# An antibody Fv against a Weissella GNAT acetyltransferase

The surface this antibody covers on its target, a GNAT-family acetyltransferase from Weissella, includes a helical stretch rich in aromatic and methionine side chains, the edge of a beta sheet, and loops carrying acidic residues.

Target sequence: MITLVDWSDEQQRERVLALWLQTNTVTHDFIPSEYWQKMYPMVSDLMADATIYVYWQDNQIIGFIGLMETYIAGIFVDSKHQNQGVGYQLIQYVQNKTAVLDLSVYALNEPAWRFYERQGFKIVSENLDDAVGEIEYQMHWAR

Starting Fv: VH: EVQLLESGGGLVQPGGSLRLSCAASGFWPRLSLMNWVRQAPGKGLEWVSSITFGRRKTYYADSVKGRFTISRDNSKNTLYLQMNSLRAEDTAVYYCAGATGYFGFDVWGQGTTVTVSS VL: DIQMTQSPSSLSASVGDRVTITCRSSQRISLALNWYQQKPGKAPKLLIFVASNLRSGVPSRFRGSGSETDFTLTISGLQPEDSATYYCQQGLKFPWTFGGGTKVEIK

Folding the sequences together gives this model.
Amino acid sequence: MITLVDWSDEQQRERVLALWLQTNTVTHDFIPSEYWQKMYPMVSDLMADATIYVYWQDNQIIGFIGLMETYIAGIFVDSKHQNQGVGYQLIQYVQNKTAVLDLSVYALNEPAWRFYERQGFKIVSENLDDAVGEIEYQMHWAR
Amino acid sequence: EVQLLESGGGLVQPGGSLRLSCAASGFWPRLSLMNWVRQAPGKGLEWVSSITFGRRKTYYADSVKGRFTISRDNSKNTLYLQMNSLRAEDTAVYYCAGATGYFGFDVWGQGTTVTVSS
Amino acid sequence: DIQMTQSPSSLSASVGDRVTITCRSSQRISLALNWYQQKPGKAPKLLIFVASNLRSGVPSRFRGSGSETDFTLTISGLQPEDSATYYCQQGLKFPWTFGGGTKVEIK
């Protein structure tokens, strides 16, 4: 079941932030997890600005997709529940709500951008991420 | 890569108004937090204001609160700073700066100069 | 507000020298400290993020270190192109605050 997050609900907010932390700690392993934990209050404020849809299983949030208008800022799935189609269902849910979607993904993350291609996204450009020195693909989907 | 270009600076009398613009090119939605940072002649950097992509949150330095308004038009990839009730101490180069994540201001424009003088 | 105190305000050094710039925050900021380089007439550019991580393309002679309240930027083997003003900035919480800057000049 997918619902819009209730950001005023502390349990939902804390669970979303925990998934965010888990993912960023793994993705940015050169950054100590202490940094991400200290950034929690600022990240919570910034996430309140996004549209967040949460995936429920067994009365627990196990994944979410964050949107800034039609831009997918991220898809986050609990590491214990990966490969169960959660990411696919989250993308399908938002694809039913809008005519276009955009995202960025590192070119070196082939599993990720191939996953998006299977959902009908197309690579439309690439840019250098100057901070980390990696090529990013910009991907676009339209109904 | 994202490129930022400020415009709208100029000479204005105390009490006057100016509107700064910052046009973004490249992949605009990647910049989730946009900022104005200023630098008075011969002085250091001072953060002025920030706005989130969804425009739900705005932040202001105490020195400009109530006088300046930040906004963005995502359909035009443009950030704005409306400056009212200008004072001599607002004289500065105004930079548009973006944060592409949680790692500081990694994209900057060239700046636009505001001079407040009678 | 978190005040950032940077020292020295200026220094003069020779090519090849090791220079050290310090930045102290009025509150503990974990690792949320960024360093910027600004050359005359140009916008600042991000040099180091999260205390010690070099932005892509920044020479390895630059090093950031420290945590919590005390941070250091070190240039080992100063080059003529390093003549600039350096700013620290805390990125933990609003309002974003910068140090007063350190002007580095080549003798």

HC and LC mark the antibody's heavy and light chains, numbered sequentially along each chain rather than by an antibody scheme. All structures and binding changes here are computational predictions, not observations. Each mutant is made from and compared with the parent, the best design up to that point.

## CDR-H2 and the light-chain loops

The first mutant is HC Arg56Val + LC Gly91Trp. Arg56, in CDR-H2, hydrogen-bonds to the backbone of target Ala48, rests on Asp49 and binds it through its own backbone. Gly91, in CDR-L3, grazes target Met39 and Met42. Following these changes, the complex is predicted to be about equally stable, so the parent stays.

Val56 keeps the Asp49 contacts and Trp91 packs against Met39, but the Ala48 bond goes, as does a salt bridge from HC Arg55 to target Glu69. Added packing may offset the lost polar contacts.

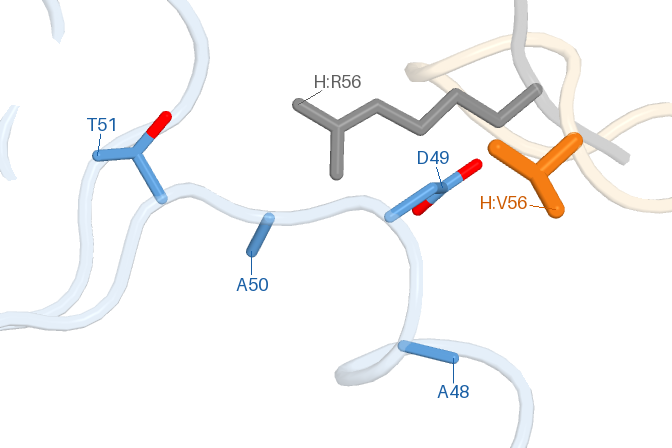
HC Arg56Val beside target Ala48, Asp49 and Thr51, with the old side chain gray, the new one orange and target residues blue. In every panel, a dashed line is a polar contact in that particular model; a bond that most other predictions lack is treated as absent in the text.

HC Arg56Tyr + LC Leu92Asn changes the same arginine, along with a CDR-L3 leucine lying against target Lys38. Introduced into the parent, the pair produces a large predicted loss in binding and is dropped. No reliable pose emerges. Since valine was tolerated at 56, losing arginine is an unlikely explanation alone; the bulky ring or the loss of leucine's packing could be responsible.

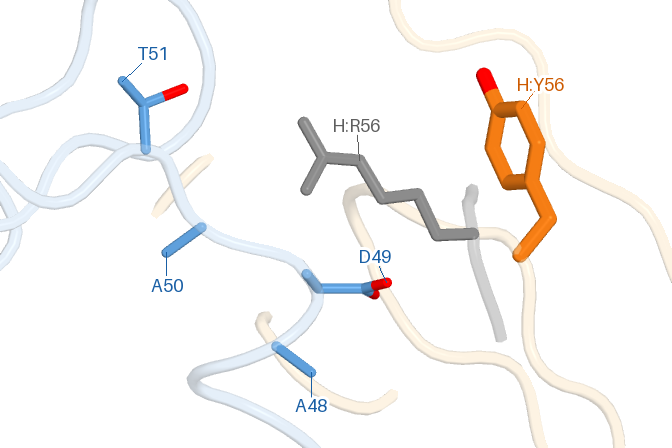
HC Arg56Tyr with target Ala48, Asp49 and Thr51.

LC Leu31Met alters a CDR-L1 residue that sits on target Pro32. Its computed effect on binding is neutral, and the parent is kept. Methionine covers the same proline, as one might expect from a similarly sized hydrophobic side chain.

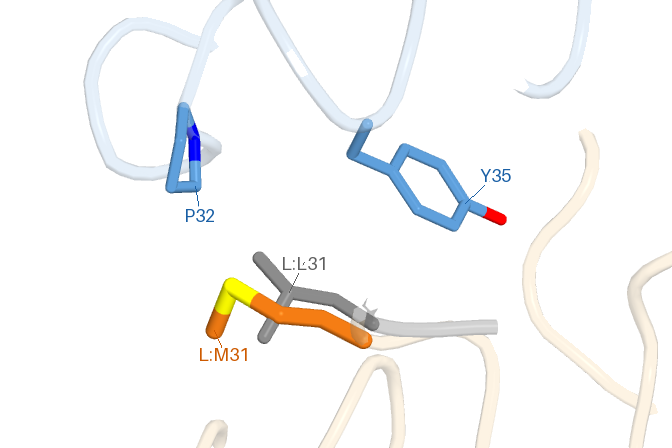
LC Leu31Met with target Pro32 and Tyr35.

Next is LC Ser30Arg + LC Ser56Thr. Ser30, in CDR-L1, touches target Lys38, while Ser56, in CDR-L2, makes backbone-to-backbone hydrogen bonds with target Asp130 and Ala131 and contacts Val132. In this mutant, predicted recognition of the target is far poorer, so neither change survives.

The pose is too uncertain to read. Arginine might be repelled by Lys38, or threonine's branch might disturb the backbone pairing, but the two cannot be separated.

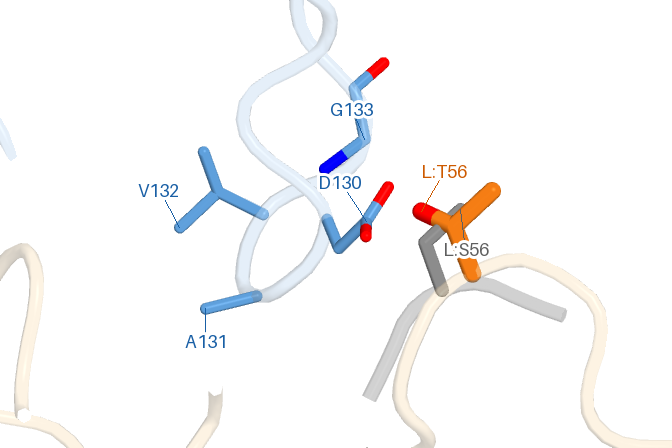
LC Ser56Thr with target Asp130, Ala131 and Val132.

LC Leu31Thr + LC Trp96Pro replaces the leucine on target Pro32 and a CDR-L3 tryptophan on target Met42. The predicted effect on binding is neutral, leaving the parent in place. Thr31 only brushes target Tyr35, and Pro96 makes no lasting contact, which suggests that neither original contact is essential.

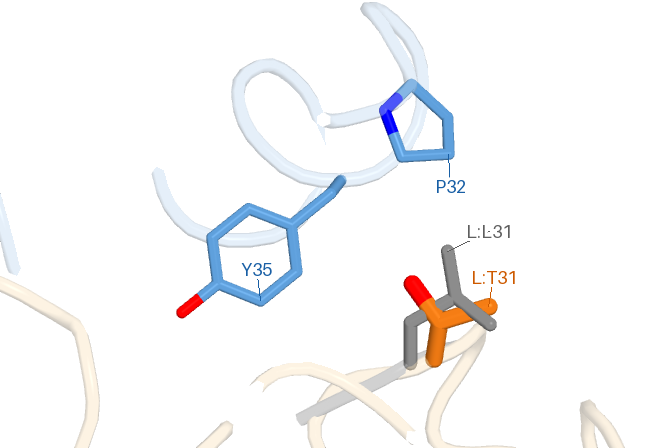
LC Leu31Thr with target Pro32 and Tyr35.

In HC Lys57Arg + LC Val50Met, the CDR-H2 lysine lies just within reach of target Asp45 and Asp49, and the CDR-L2 valine nestles against target Ile31 and Tyr35. Think of this pair as a major downgrade to predicted binding; it is discarded. There is no trustworthy pose to inspect. Methionine may be too long for the valine's niche, though the arginine cannot be cleared.

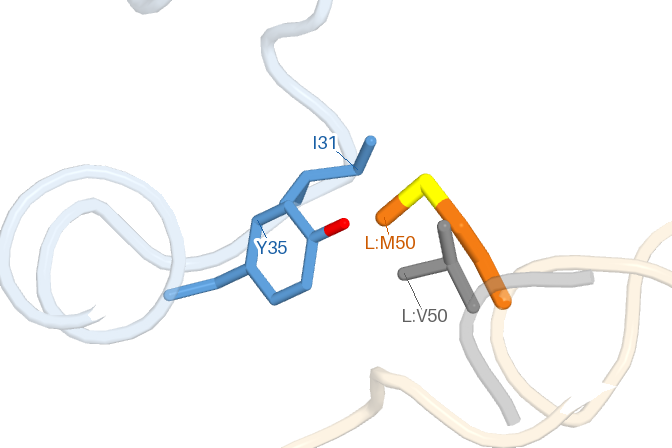
LC Val50Met with target Ile31 and Tyr35.

LC Ser30Gly removes the serine side chain that touches target Lys38. Following this change, the modelled complex is more stable, and the mutant becomes the parent. Glycine makes only glancing contact with Lys38, so no new interaction explains the gain. Less bulk or more backbone freedom may help the loop settle, which would also fit the earlier result with arginine.

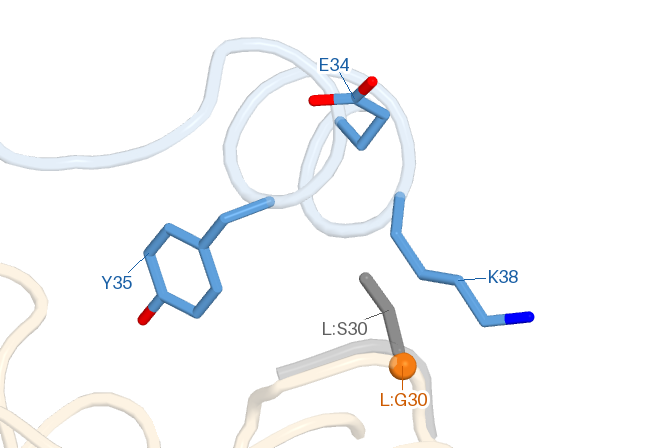
LC Ser30Gly with target Glu34, Tyr35 and Lys38.

## The acidic edges and the helical face

HC Leu31Lys + HC Asp106Ser changes a CDR-H1 leucine with no persistent target contact and a CDR-H3 aspartate that skims target Ala131. Introduced into the parent, the pair produces a predicted gain in binding, and both changes are carried forward.

Lys31 forms a salt bridge with target Glu136, and Ser106 sits lightly against Asp130 and Ala131. HC Thr100 gains a hydrogen bond to the Asp130 backbone, while HC Arg30 loses its salt bridge to target Asp129. Both changes make the antibody more positive beside an acidic patch, a plausible benefit, although neither is tested alone.

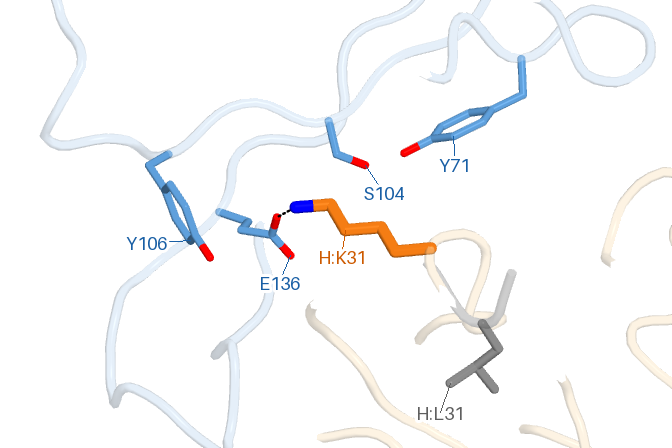
HC Leu31Lys with target Tyr71, Ser104, Tyr106 and Glu136.

LC Trp96Phe shrinks the ring resting on target Met42. The computed effect on binding is neutral, so tryptophan stays. Phenylalanine still packs on Met42; elsewhere, HC Tyr102 picks up contacts with target Trp20, Tyr35 and Trp36, and the HC Thr100 bond disappears. Given that proline was also tolerated, this position seems undemanding.

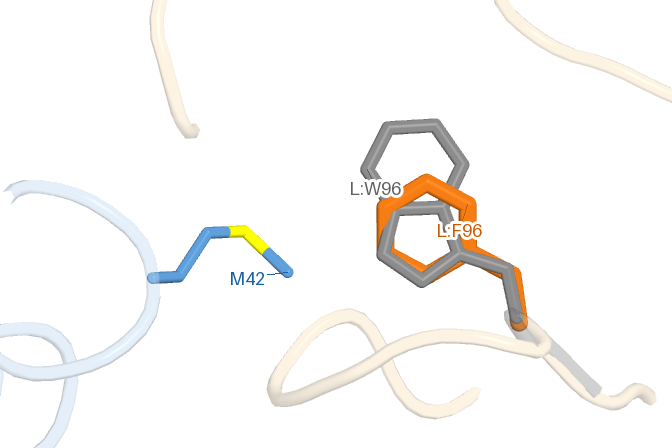
LC Trp96Phe with target Met42.

HC Gly54His + LC Arg55Tyr involves both acidic edges. Gly54, in CDR-H2, hydrogen-bonds through its backbone to target Asp49. Arg55, in CDR-L2, lies against target Asp130 and Ala131, with a salt bridge to Asp130 and a hydrogen bond to its backbone. In this mutant, modelled recognition is much poorer, and the parent is retained.

No convincing pose is found. Tyrosine cannot replace the salt bridge, and histidine may crowd the CDR-H2 turn; either could account for the result.

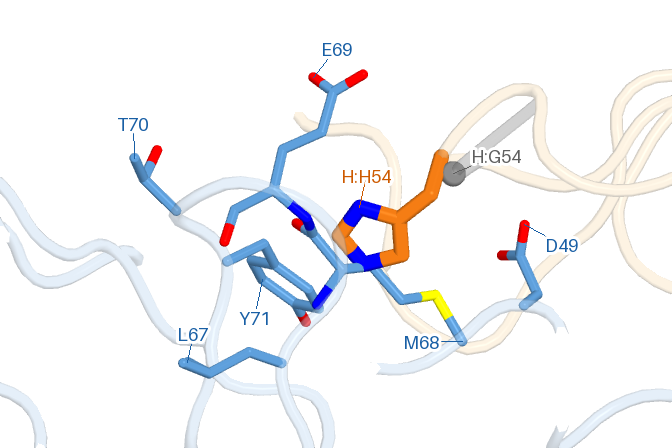
HC Gly54His with target Asp49, Met68, Glu69 and Tyr71.

## CDR-H3 and its neighbors

HC Gly101Gln + LC Gly91Pro replaces a CDR-H3 glycine that just reaches target Asp129 and the CDR-L3 glycine near target Met39 and Met42. The predicted effect on binding is positive, making this the new parent.

Gln101 lightly touches target His28, Trp36, Tyr106 and Asp129, while Pro91 still only grazes the methionines. The larger shift is next door: HC Tyr102 now hydrogen-bonds to His28 and packs on Phe30 and Ile31, as HC Phe103 leaves His28 and Ile31. The HC Thr100 bond is lost. Replacing flexible glycines may favor this rearranged fit, but the credit belongs to the pair.

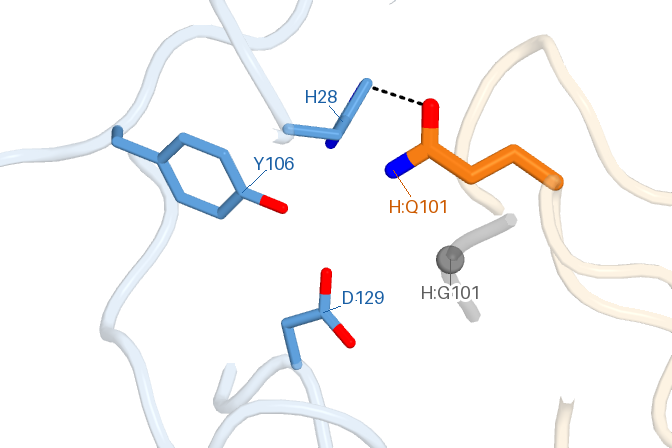
HC Gly101Gln with target His28, Tyr106 and Asp129.

Then comes HC Arg30Lys + HC Tyr102Phe. Arg30, in CDR-H1, now leans on target Tyr71. Tyr102 packs among target His28, Phe30, Ile31, Trp36 and Val132, hydrogen-bonding to His28 and, through its backbone, to Tyr35. Think of the pair as neutral for predicted binding; the parent stands.

Lys30 still meets Tyr71. Phe102 loses the His28 hydrogen bond but keeps the packing and backbone bond, and also reaches Ala131. LC Ser56 loses its hold on target Ala131 and Val132.

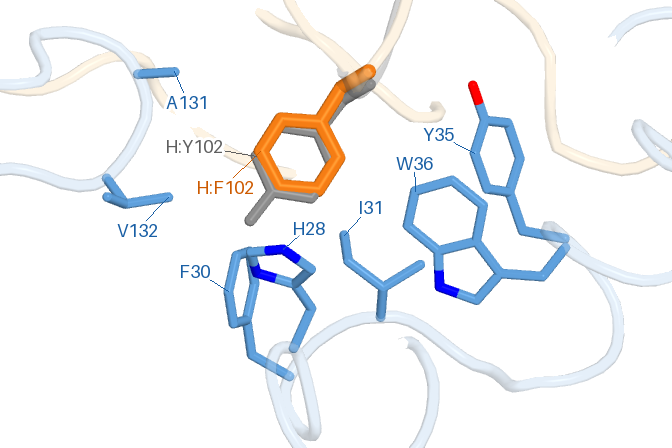
HC Tyr102Phe, from the double mutant, with target His28, Phe30, Ile31, Tyr35, Trp36 and Val132.

HC Tyr102Phe alone isolates the hydroxyl that bonds to target His28. Following its removal, the complex is predicted to be about as stable, and tyrosine is kept. The ring retains its neighbors, though LC Ser56 again slips off target Val132. Aromatic packing apparently matters more here than the hydroxyl.

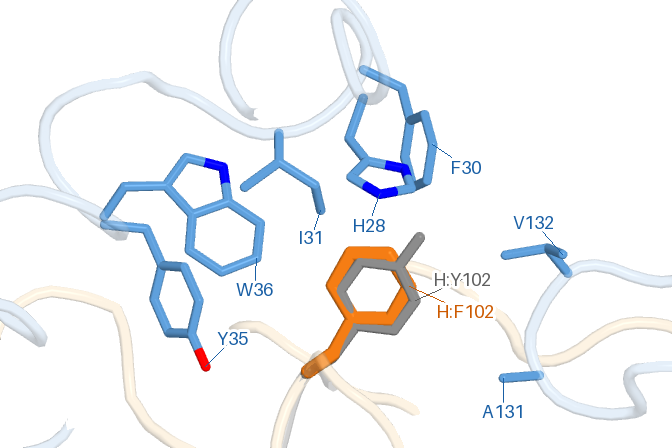
HC Tyr102Phe with target His28, Phe30, Ile31, Tyr35, Trp36 and Val132.

HC Phe53Pro removes a CDR-H2 ring lying on target Met68 and Tyr71. Introduced into the parent, it produces no net change in predicted binding and is not adopted. Proline keeps the Met68 contact but loses Tyr71, suggesting that a full aromatic ring is optional here.

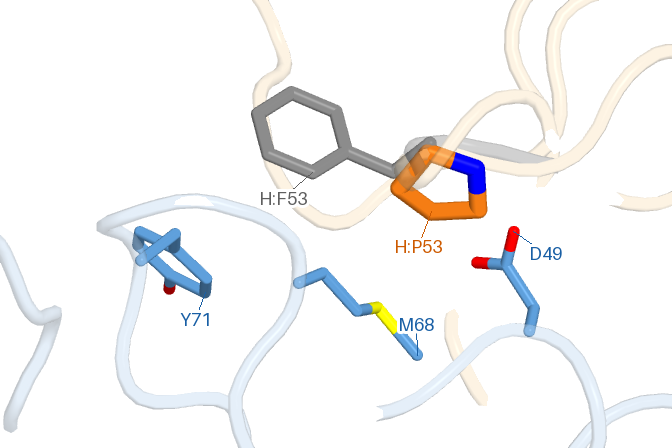
HC Phe53Pro with target Asp49, Met68 and Tyr71.

## What this surface asks of a binder

The best design carries HC Leu31Lys + HC Gly101Gln + HC Asp106Ser + LC Ser30Gly + LC Gly91Pro. It is predicted to bind far better than the starting Fv, with a confidently modelled interface.

Final Fv: VH: EVQLLESGGGLVQPGGSLRLSCAASGFWPRKSLMNWVRQAPGKGLEWVSSITFGRRKTYYADSVKGRFTISRDNSKNTLYLQMNSLRAEDTAVYYCAGATQYFGFSVWGQGTTVTVSS VL: DIQMTQSPSSLSASVGDRVTITCRSSQRIGLALNWYQQKPGKAPKLLIFVASNLRSGVPSRFRGSGSETDFTLTISGLQPEDSATYYCQQPLKFPWTFGGGTKVEIK

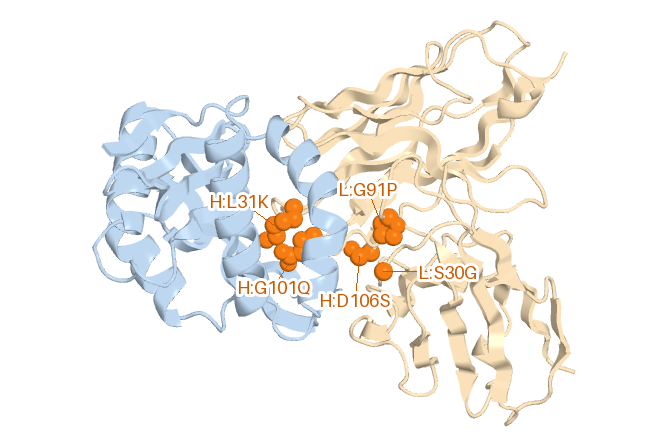
The final complex, with the target pale blue, the antibody pale orange and side chains that differ from the start as orange spheres.

The predictions favor a hydrophobic center. Tyrosine or phenylalanine at HC 102 fits among target His28, Phe30, Ile31 and Trp36, while HC Phe103 ends up on Met39, Met42, Val43 and Leu46. Compact LC Val50 covers Ile31 and Tyr35.

Around that center, they favor positive charge and backbone hydrogen bonds. CDR-H2 surrounds target Asp49, with HC Arg55 pairing with Glu69 and HC Lys57 with Asp45. At the other edge, LC Arg55 pairs with target Asp130 and LC Ser56 bonds to the Ala131 backbone. HC Lys31 with Ser106 also helps in the model, although the lysine's salt bridge is not evident in the final structure.

Glycine is favored at LC 30, as is HC Gln101 together with LC Pro91, while LC 31, LC 96 and HC 53 tolerate substitution. The predictions argue for caution with extra bulk at HC 54, LC 30, LC 50 and LC 56, a ring at HC 56, arginine at HC 57, and replacing LC Arg55 or LC Leu92. Each of those warnings comes from a double mutant, so no single change is shown to be at fault.